Side-chain replacements in a nanobody against a DUF4279 protein

An arginine on one strand of the target, a DUF4279 domain-containing protein from Bacillota, stood out at the binding site, where the nanobody's CDR3 loop met it with both acidic and nonpolar side chains. Every structure and binding outcome described here was computed rather than measured.

Target sequence: MDNTNVLVDFRIIGDNYNIQEITDILLIKPSRYWKSGDDILQTGRKYDCTEWIFSTGYEETLDISTQIKKIKSIFLEKSNQLVSLREKYNLKYCIEIVIKIENNAVPAIYLDSEIINFAAIIGATFDFDTYINF

Starting nanobody: QVQLQESGGGLVQAGGSLRLSCAASGRTSIIFIMGWFRQAPGTEREFVAAIDRYDLDTYYADSVKGRFTISIDKAKNTVYLQMNSLKPEDTAVYYCAALLDRRLPADFDYWGQGTQVTVSS

Co-folded model of the target and the binder:
Amino acid sequence: MDNTNVLVDFRIIGDNYNIQEITDILLIKPSRYWKSGDDILQTGRKYDCTEWIFSTGYEETLDISTQIKKIKSIFLEKSNQLVSLREKYNLKYCIEIVIKIENNAVPAIYLDSEIINFAAIIGATFDFDTYINF
Amino acid sequence: QVQLQESGGGLVQAGGSLRLSCAASGRTSIIFIMGWFRQAPGTEREFVAAIDRYDLDTYYADSVKGRFTISIDKAKNTVYLQMNSLKPEDTAVYYCAALLDRRLPADFDYWGQGTQVTVSS
């Protein structure tokens, strides 16, 4: 029987930035990426922006902080690079928290001052996606 | 973590119909999208159809739009591909796939073993 799962993505969103440059400057390999204008499979549709995404993957937890800690350990030390990249390419940063609720077990949702300050420095938004699967 | 098992493939004459099934097992709660890909000999694997398990939005490749219908039985963790008006060009191994992300990428996270569909003229 599955339990509540949490995933956190760090998303770098822009029009026409160089994916490999992001990877090289941050020294972080993305979990997933696509470029503006790339085909979305064979649907006849194309991506309208470029995204570079690092994902923690899903973890069974009742506290989102355990997954946010992984993002902090990787990205906090990259604040200067992220600010510079944002200015160069007019990027948007998003910290996306995906919560898959099982058995009515809602996790603690807590953002400490460290992650809030980091997001403010780099200009990131938080986006919460919650799904209930009965 | 996730296992996918296809069934329902076979031989059919052009203009006919087949229904494919794909049952998911294991950690199915982390799946967002289930779908179908196909691969004919000497070609790259191509997207056919997908369905979001939560909002039930569907996606189809242009080549199958209007002929194929994807559906889901969420209680059984099973997706179906109803294939109508089949053409010899639909001949391929059909693979079930599962995606853990809501955003459709070029590639999916888990794959089945495949089921052969052969459409004779």
């Amino acid at each position: 029987m599955d339990n509540t799962n949490v995933l956190v993505d760090f998303r770098i969103i822009g029009d026409n930035y160089n994916i490999q440059e992001i990877t090289d400057i941050l020294l972080i390999k993305p979990s997933r990426y696509w470029k503006s204008g790339d085909d979305i499979l064979q649907t006849g549709r194309k991506y309208d922006c470029t995204e570079w995404i690092f994902s923690t993957g899903y973890e069974e937890t009742l506290d989102i902080s355990t997954q946010i800690k992984k993002i902090k350990s990787i990205f906090l030390e990259k604040s200067n690079q992220l600010v510079s990249l944002r200015e160069k390419y007019n990027l948007k940063y998003c910290i996306e928290i995906v919560i898959k609720i099982e058995n009515n077990a809602v996790p603690a949702i807590y953002l400490d001052s460290e992650i809030i300050n980091f997001a403010a420095i780099i200009g990131a938004t938080f986006d919460f996606d919650t799904y209930i699967n009965f | 973590q996730v296992q996918l098992q296809e069934s329902g493939g076979g031989l059919v004459q052009a203009g006919g119909s087949l229904r494919l099934s794909c049952a998911a097992s294991g950690r199915t709660s982390i799946i967002f999208i289930m779908g179908w890909f196909r691969q004919a000999p000497g070609t790259e694997r191509e997207f056919v159809a997908a369905i979001d398990r939560y909002d039930l939005d569907t996606y189809y490749a242009d080549s199958v739009k209007g002929r194929f219908t994807i559906s889901i039985d969420k209680a059984k963790n099973t997706v179906y591909l109803q294939m109508n008006s089949l053409k010899p060009e639909d001949t391929a191994v059909y693979y079930c796939a599962a995606l853990l992300d809501r955003r459709l990428p070029a590639d999916f996270d888990y794959w089945g073993q495949g089921t052969q569909v052969t459409v004779s003229s």

With each chain numbered sequentially, not by an antibody scheme, that arginine was target R32. The binder's CDR3 also reached target W34, I40 and L41, its framework lay along the target loop from L41 to T43, and its CDR1 met target N5, Y58, K100 and Y131. Each mutant was made from, and compared with, the incumbent, meaning the best design up to that point.

The CDR3 replacement F108->S was predicted to bind far worse than the starting design and was dropped. The phenylalanine had only grazed target L41, yet the serine mutant could not be placed reliably on the target. The ring may have supported the shape of CDR3, which a small polar side chain would do poorly.

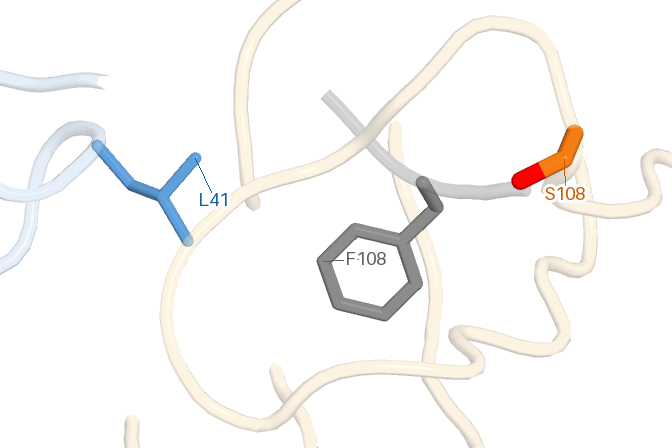
Binder F108->S near target L41, with the mutant laid onto the earlier design's pose, the old side chain in gray, the new one in orange and the target in blue. Each close-up shows one of several predicted models, with close polar atoms joined by dashes; the discussion ignores those that don't recur across predictions.

P105->V, also in CDR3, gave a better predicted binder, which became the incumbent. Proline had rested against target R32, whereas valine touched both R32 and W34. Binder R103 also gained a salt bridge to target E51, and binder D107 a backbone hydrogen bond to R32. A branched nonpolar group plausibly suited the tryptophan surface, and removing proline's constraint may have let the loop settle.

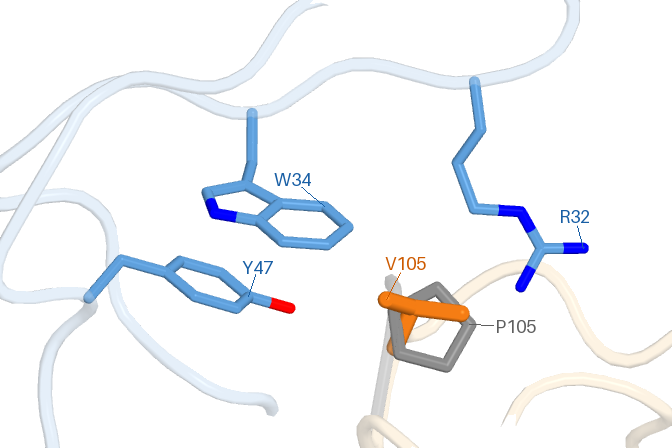
Binder P105->V with target R32, W34 and Y47.

In CDR1, R27->K left predicted binding about the same and was not kept. Arginine's hydrogen bond to target N5 gave way to a lysine salt bridge with target E60, while binder L100 came against target Y58. The exchange was apparently an even one.

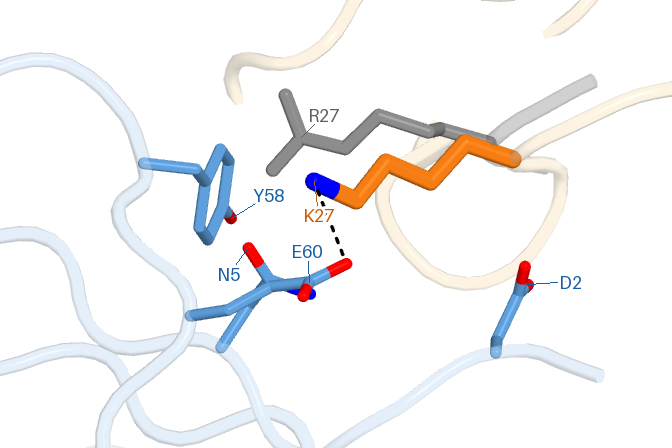
Binder R27->K with target D2, N5, Y58 and E60.

R27->K + S29->G was predicted to improve binding, and both replacements were carried forward. Lysine again paired with target E60. Serine had hydrogen-bonded to target D2 and K100 and touched E102, while glycine made backbone hydrogen bonds to target K100 and N133. Since R27->K alone had been neutral, glycine appeared to make the difference, at least alongside lysine, perhaps by letting the backbone fit more closely.

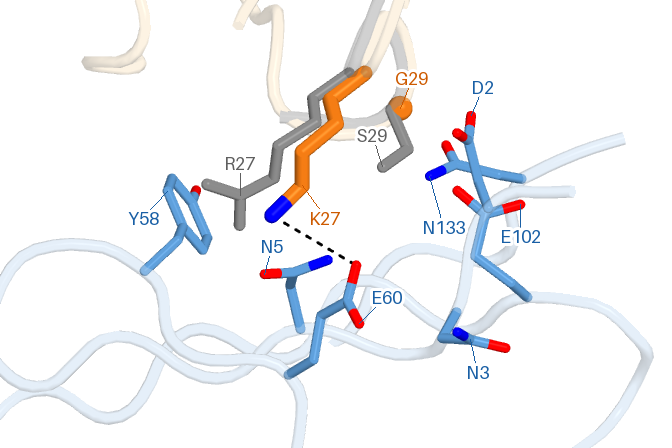
Binder R27->K + S29->G with target D2, N5, E60, E102 and N133.

A106->P in CDR3 made no real difference to predicted binding, so alanine stayed. Proline turned a marginal contact with target L41 into a fuller one, but covering more of that leucine brought no evident benefit.

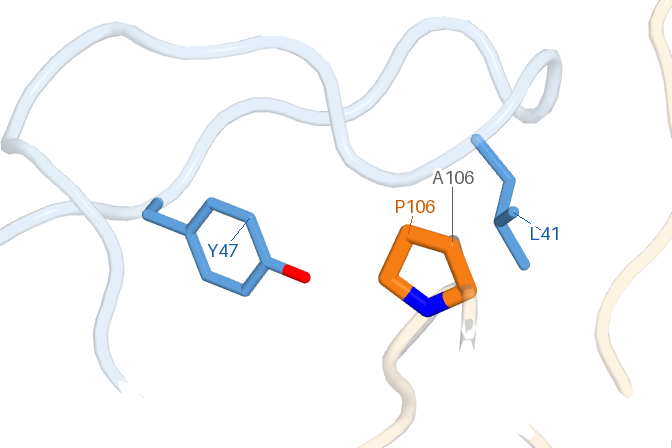
Binder A106->P with target L41 and Y47.

The CDR1 mutant G29->H was a much poorer predicted binder and was discarded. Histidine kept the backbone hydrogen bond to target K100, bonded to target N5 and the backbone of N3, and touched E102 and F134. However, target N133 lost its hydrogen bonds with both this position and binder Y54. The bulky ring probably disturbed a close fit that glycine had allowed.

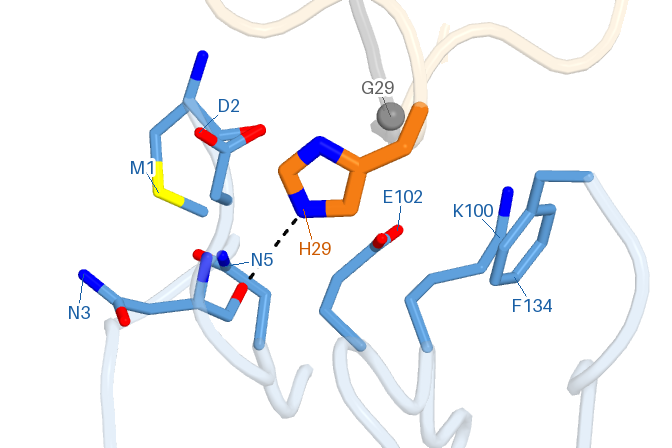
Binder G29->H with target N3, N5, K100, E102 and F134.

R53->Y in CDR2 was predicted to impair binding severely, and the incumbent stood. The arginine had made no consistent contact with the target, and the tyrosine mutant yielded no trustworthy placement. The contacts did not explain this result, although an effect on the binder's own loop structure was possible.

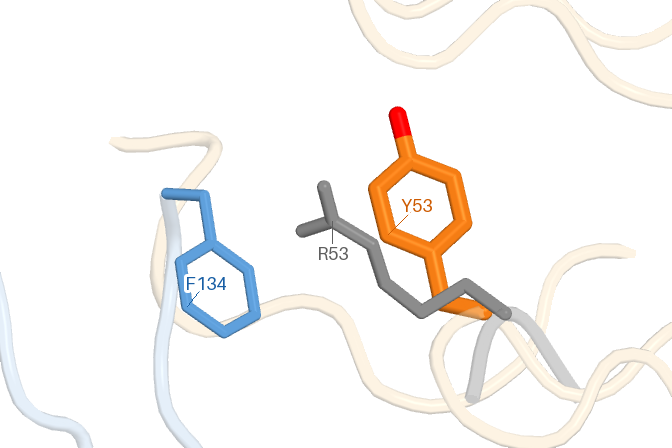
Binder R53->Y with target F134.

With F32->H in CDR1, the nanobody was predicted to bind better, and this mutant took over as incumbent. Phenylalanine had lain against target V98, K100 and Y131. Histidine stayed against Y131 and hydrogen-bonded to K100. Binder R102 also settled against Y131, although binder G29 and Y54 lost their hydrogen bonds to K100. A smaller ring able to accept a hydrogen bond seemed well suited to a spot shared by a tyrosine and a lysine.

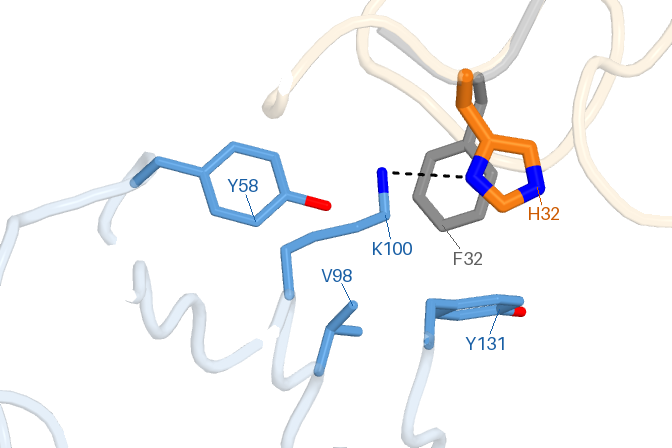
Binder F32->H with target Y58, V98, K100 and Y131.

D107->G in CDR3 was predicted to bind about as well as the incumbent and was not adopted. Both residues made the backbone hydrogen bond to target R32, which suggested that the acidic side chain contributed little.

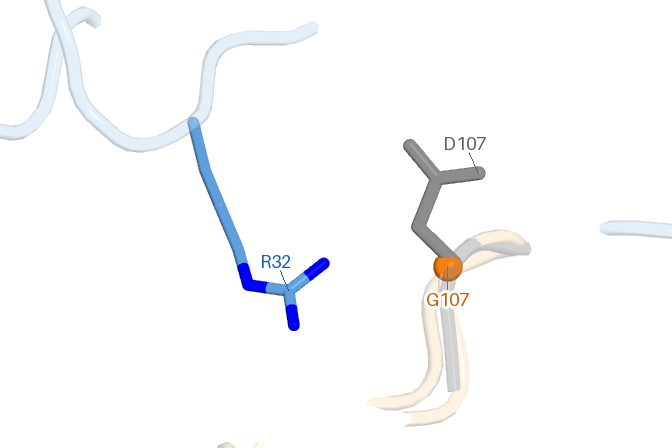
Binder D107->G with target R32.

G26->H + L104->M produced a comparable predicted binder, and neither replacement was retained. In CDR1, glycine had brushed target D2 and histidine found no lasting partner, though binder K27 gained a backbone hydrogen bond to D2. In CDR3, methionine lost leucine's contacts with target I40 and L41 but preserved the backbone hydrogen bond to target Y47. The effects of the two replacements could not be separated.

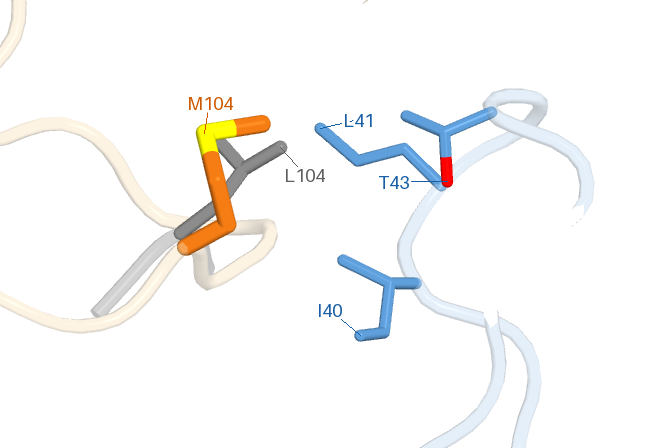
Binder L104->M with target I40, L41 and T43.

The CDR3 pair L100->I + D101->Q left predicted binding essentially unchanged and was set aside. Isoleucine touched target Y58 as leucine had, and glutamine stayed against target R32 without aspartate's salt bridge. Binder I30 gained a backbone hydrogen bond to target K100, while binder R102 lost its packing with target Y131 and binder R103 its salt bridge to target D9. Those salt bridges seemed dispensable in this combination.

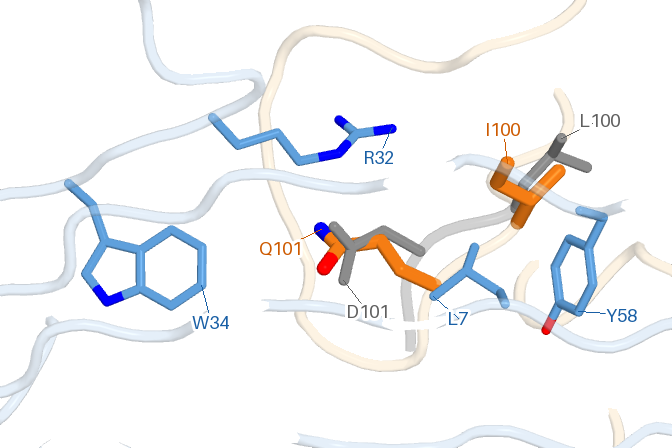
Binder L100->I + D101->Q with target L7, R32, W34 and Y58.

T58->M in the binder's CDR2 was predicted neither to improve nor to impair binding, so threonine remained. It had only skimmed target R45, and methionine made no stable contact, as might be expected at the rim of an interface.

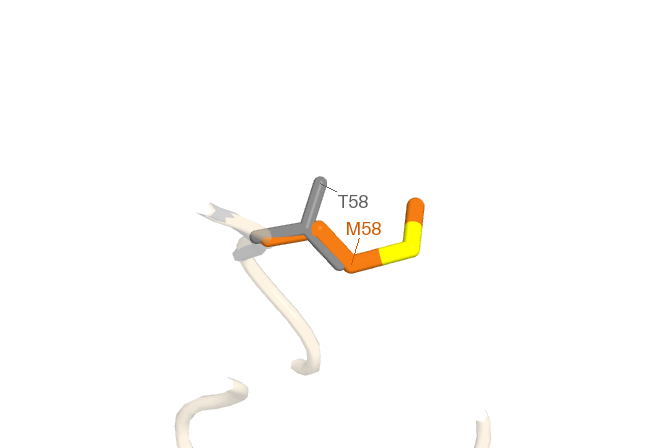
Binder T58->M, with no target residue close enough to be drawn.

I30->F in CDR1 was predicted to bind far worse and was rejected. Phenylalanine kept isoleucine's contacts with target N5 and Y58 and reached E60. New hydrogen bonds joined the backbone at binder positions 30 and 31 to target K100, and binder T28 to target D2, but binder G29 lost its bond to target N133. The larger ring may have shifted CDR1 out of position. As with G29->H, added contacts did not make a better predicted binder.

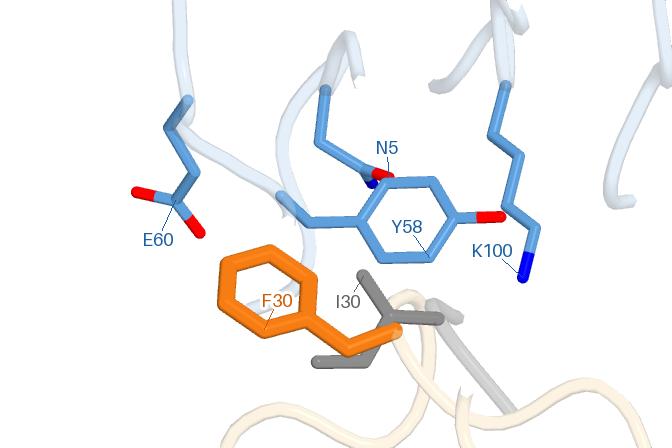
Binder I30->F with target N5, Y58, E60 and K100.

Predicted binding held steady with V105->I in CDR3, and valine was kept. Both side chains lay against target R32 and W34, so either branched nonpolar residue seemed sufficient for that surface.

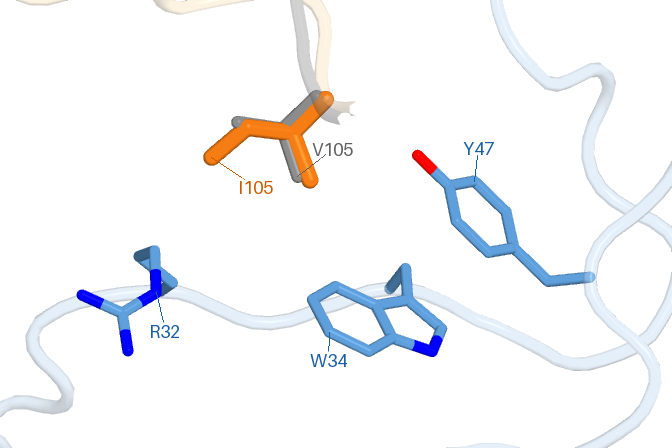
Binder V105->I with target R32, W34 and Y47.

The CDR3 mutant R103->Y was about as good a predicted binder as the incumbent and did not displace it. Arginine had formed a salt bridge with target D9 but sat near the like charge of target R11. Tyrosine lay against R11, hydrogen-bonded to it and maintained contact with target W34. Relief from repulsion may have offset the lost attraction.

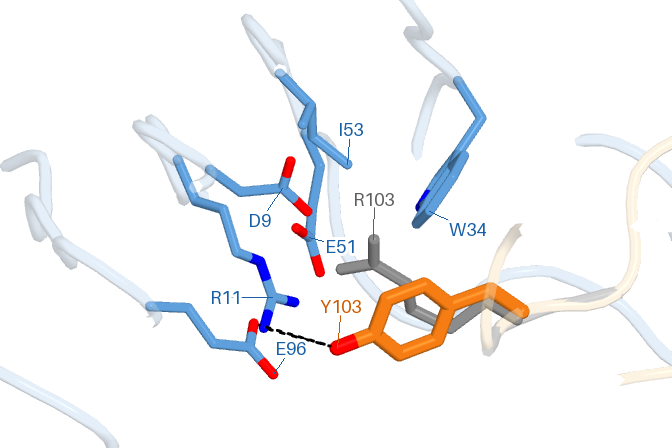
Binder R103->Y with target D9, R11 and W34.

L104->E in CDR3 was predicted to impair binding greatly, and leucine stayed. Glutamate formed a salt bridge with target R32, giving up leucine's contacts with target I40 and L41 and its backbone hydrogen bond to Y47. Binder F47 lost contact with target L41, binder D62 its backbone bond to target Q42, and binder K27 its salt bridge to target E60, while new hydrogen bonds formed to target N5 and K100. A charge at this nonpolar patch probably unsettled the wider interface.

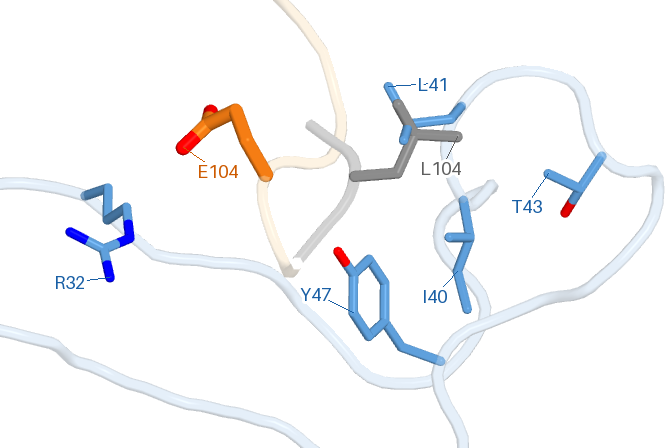
Binder L104->E with target R32, I40, L41, T43 and Y47.

The best design overall carried R27->K + S29->G + F32->H + P105->V. It was predicted to bind far better than the starting nanobody, and its interface was modelled with confidence.

Final nanobody: QVQLQESGGGLVQAGGSLRLSCAASGKTGIIHIMGWFRQAPGTEREFVAAIDRYDLDTYYADSVKGRFTISIDKAKNTVYLQMNSLKPEDTAVYYCAALLDRRLVADFDYWGQGTQVTVSS

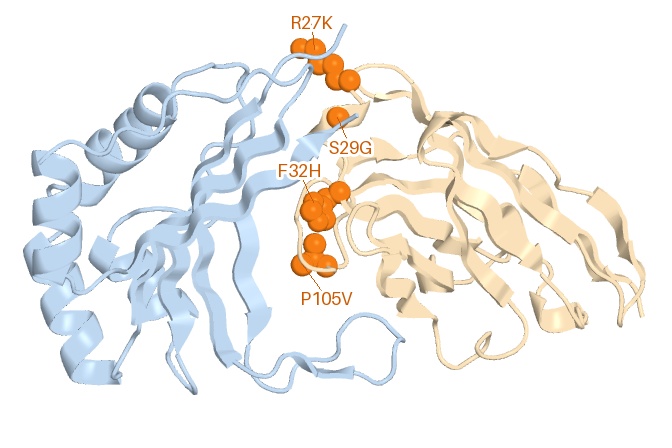
The whole final complex, with the target in pale blue, the binder in pale orange and the side chains that differ from the start as orange spheres.

In the binder's CDR1, the predictions favored a close fit: glycine at 29 near target N133, isoleucine at 30 against target N5 and Y58, and histidine at 32 beside target K100 and Y131. In CDR3, they favored valine or isoleucine at 105 against target R32 and W34, and a nonpolar residue at 104 that preserved the backbone bond to target Y47. Binder positions 27, 103, 106 and 107 tolerated the alternatives tried. The predictions argued against bulky rings at binder positions 29 and 30, a negative charge at 104, and the replacements F108->S and R53->Y, which were costly even though the original residues made little direct contact with the target.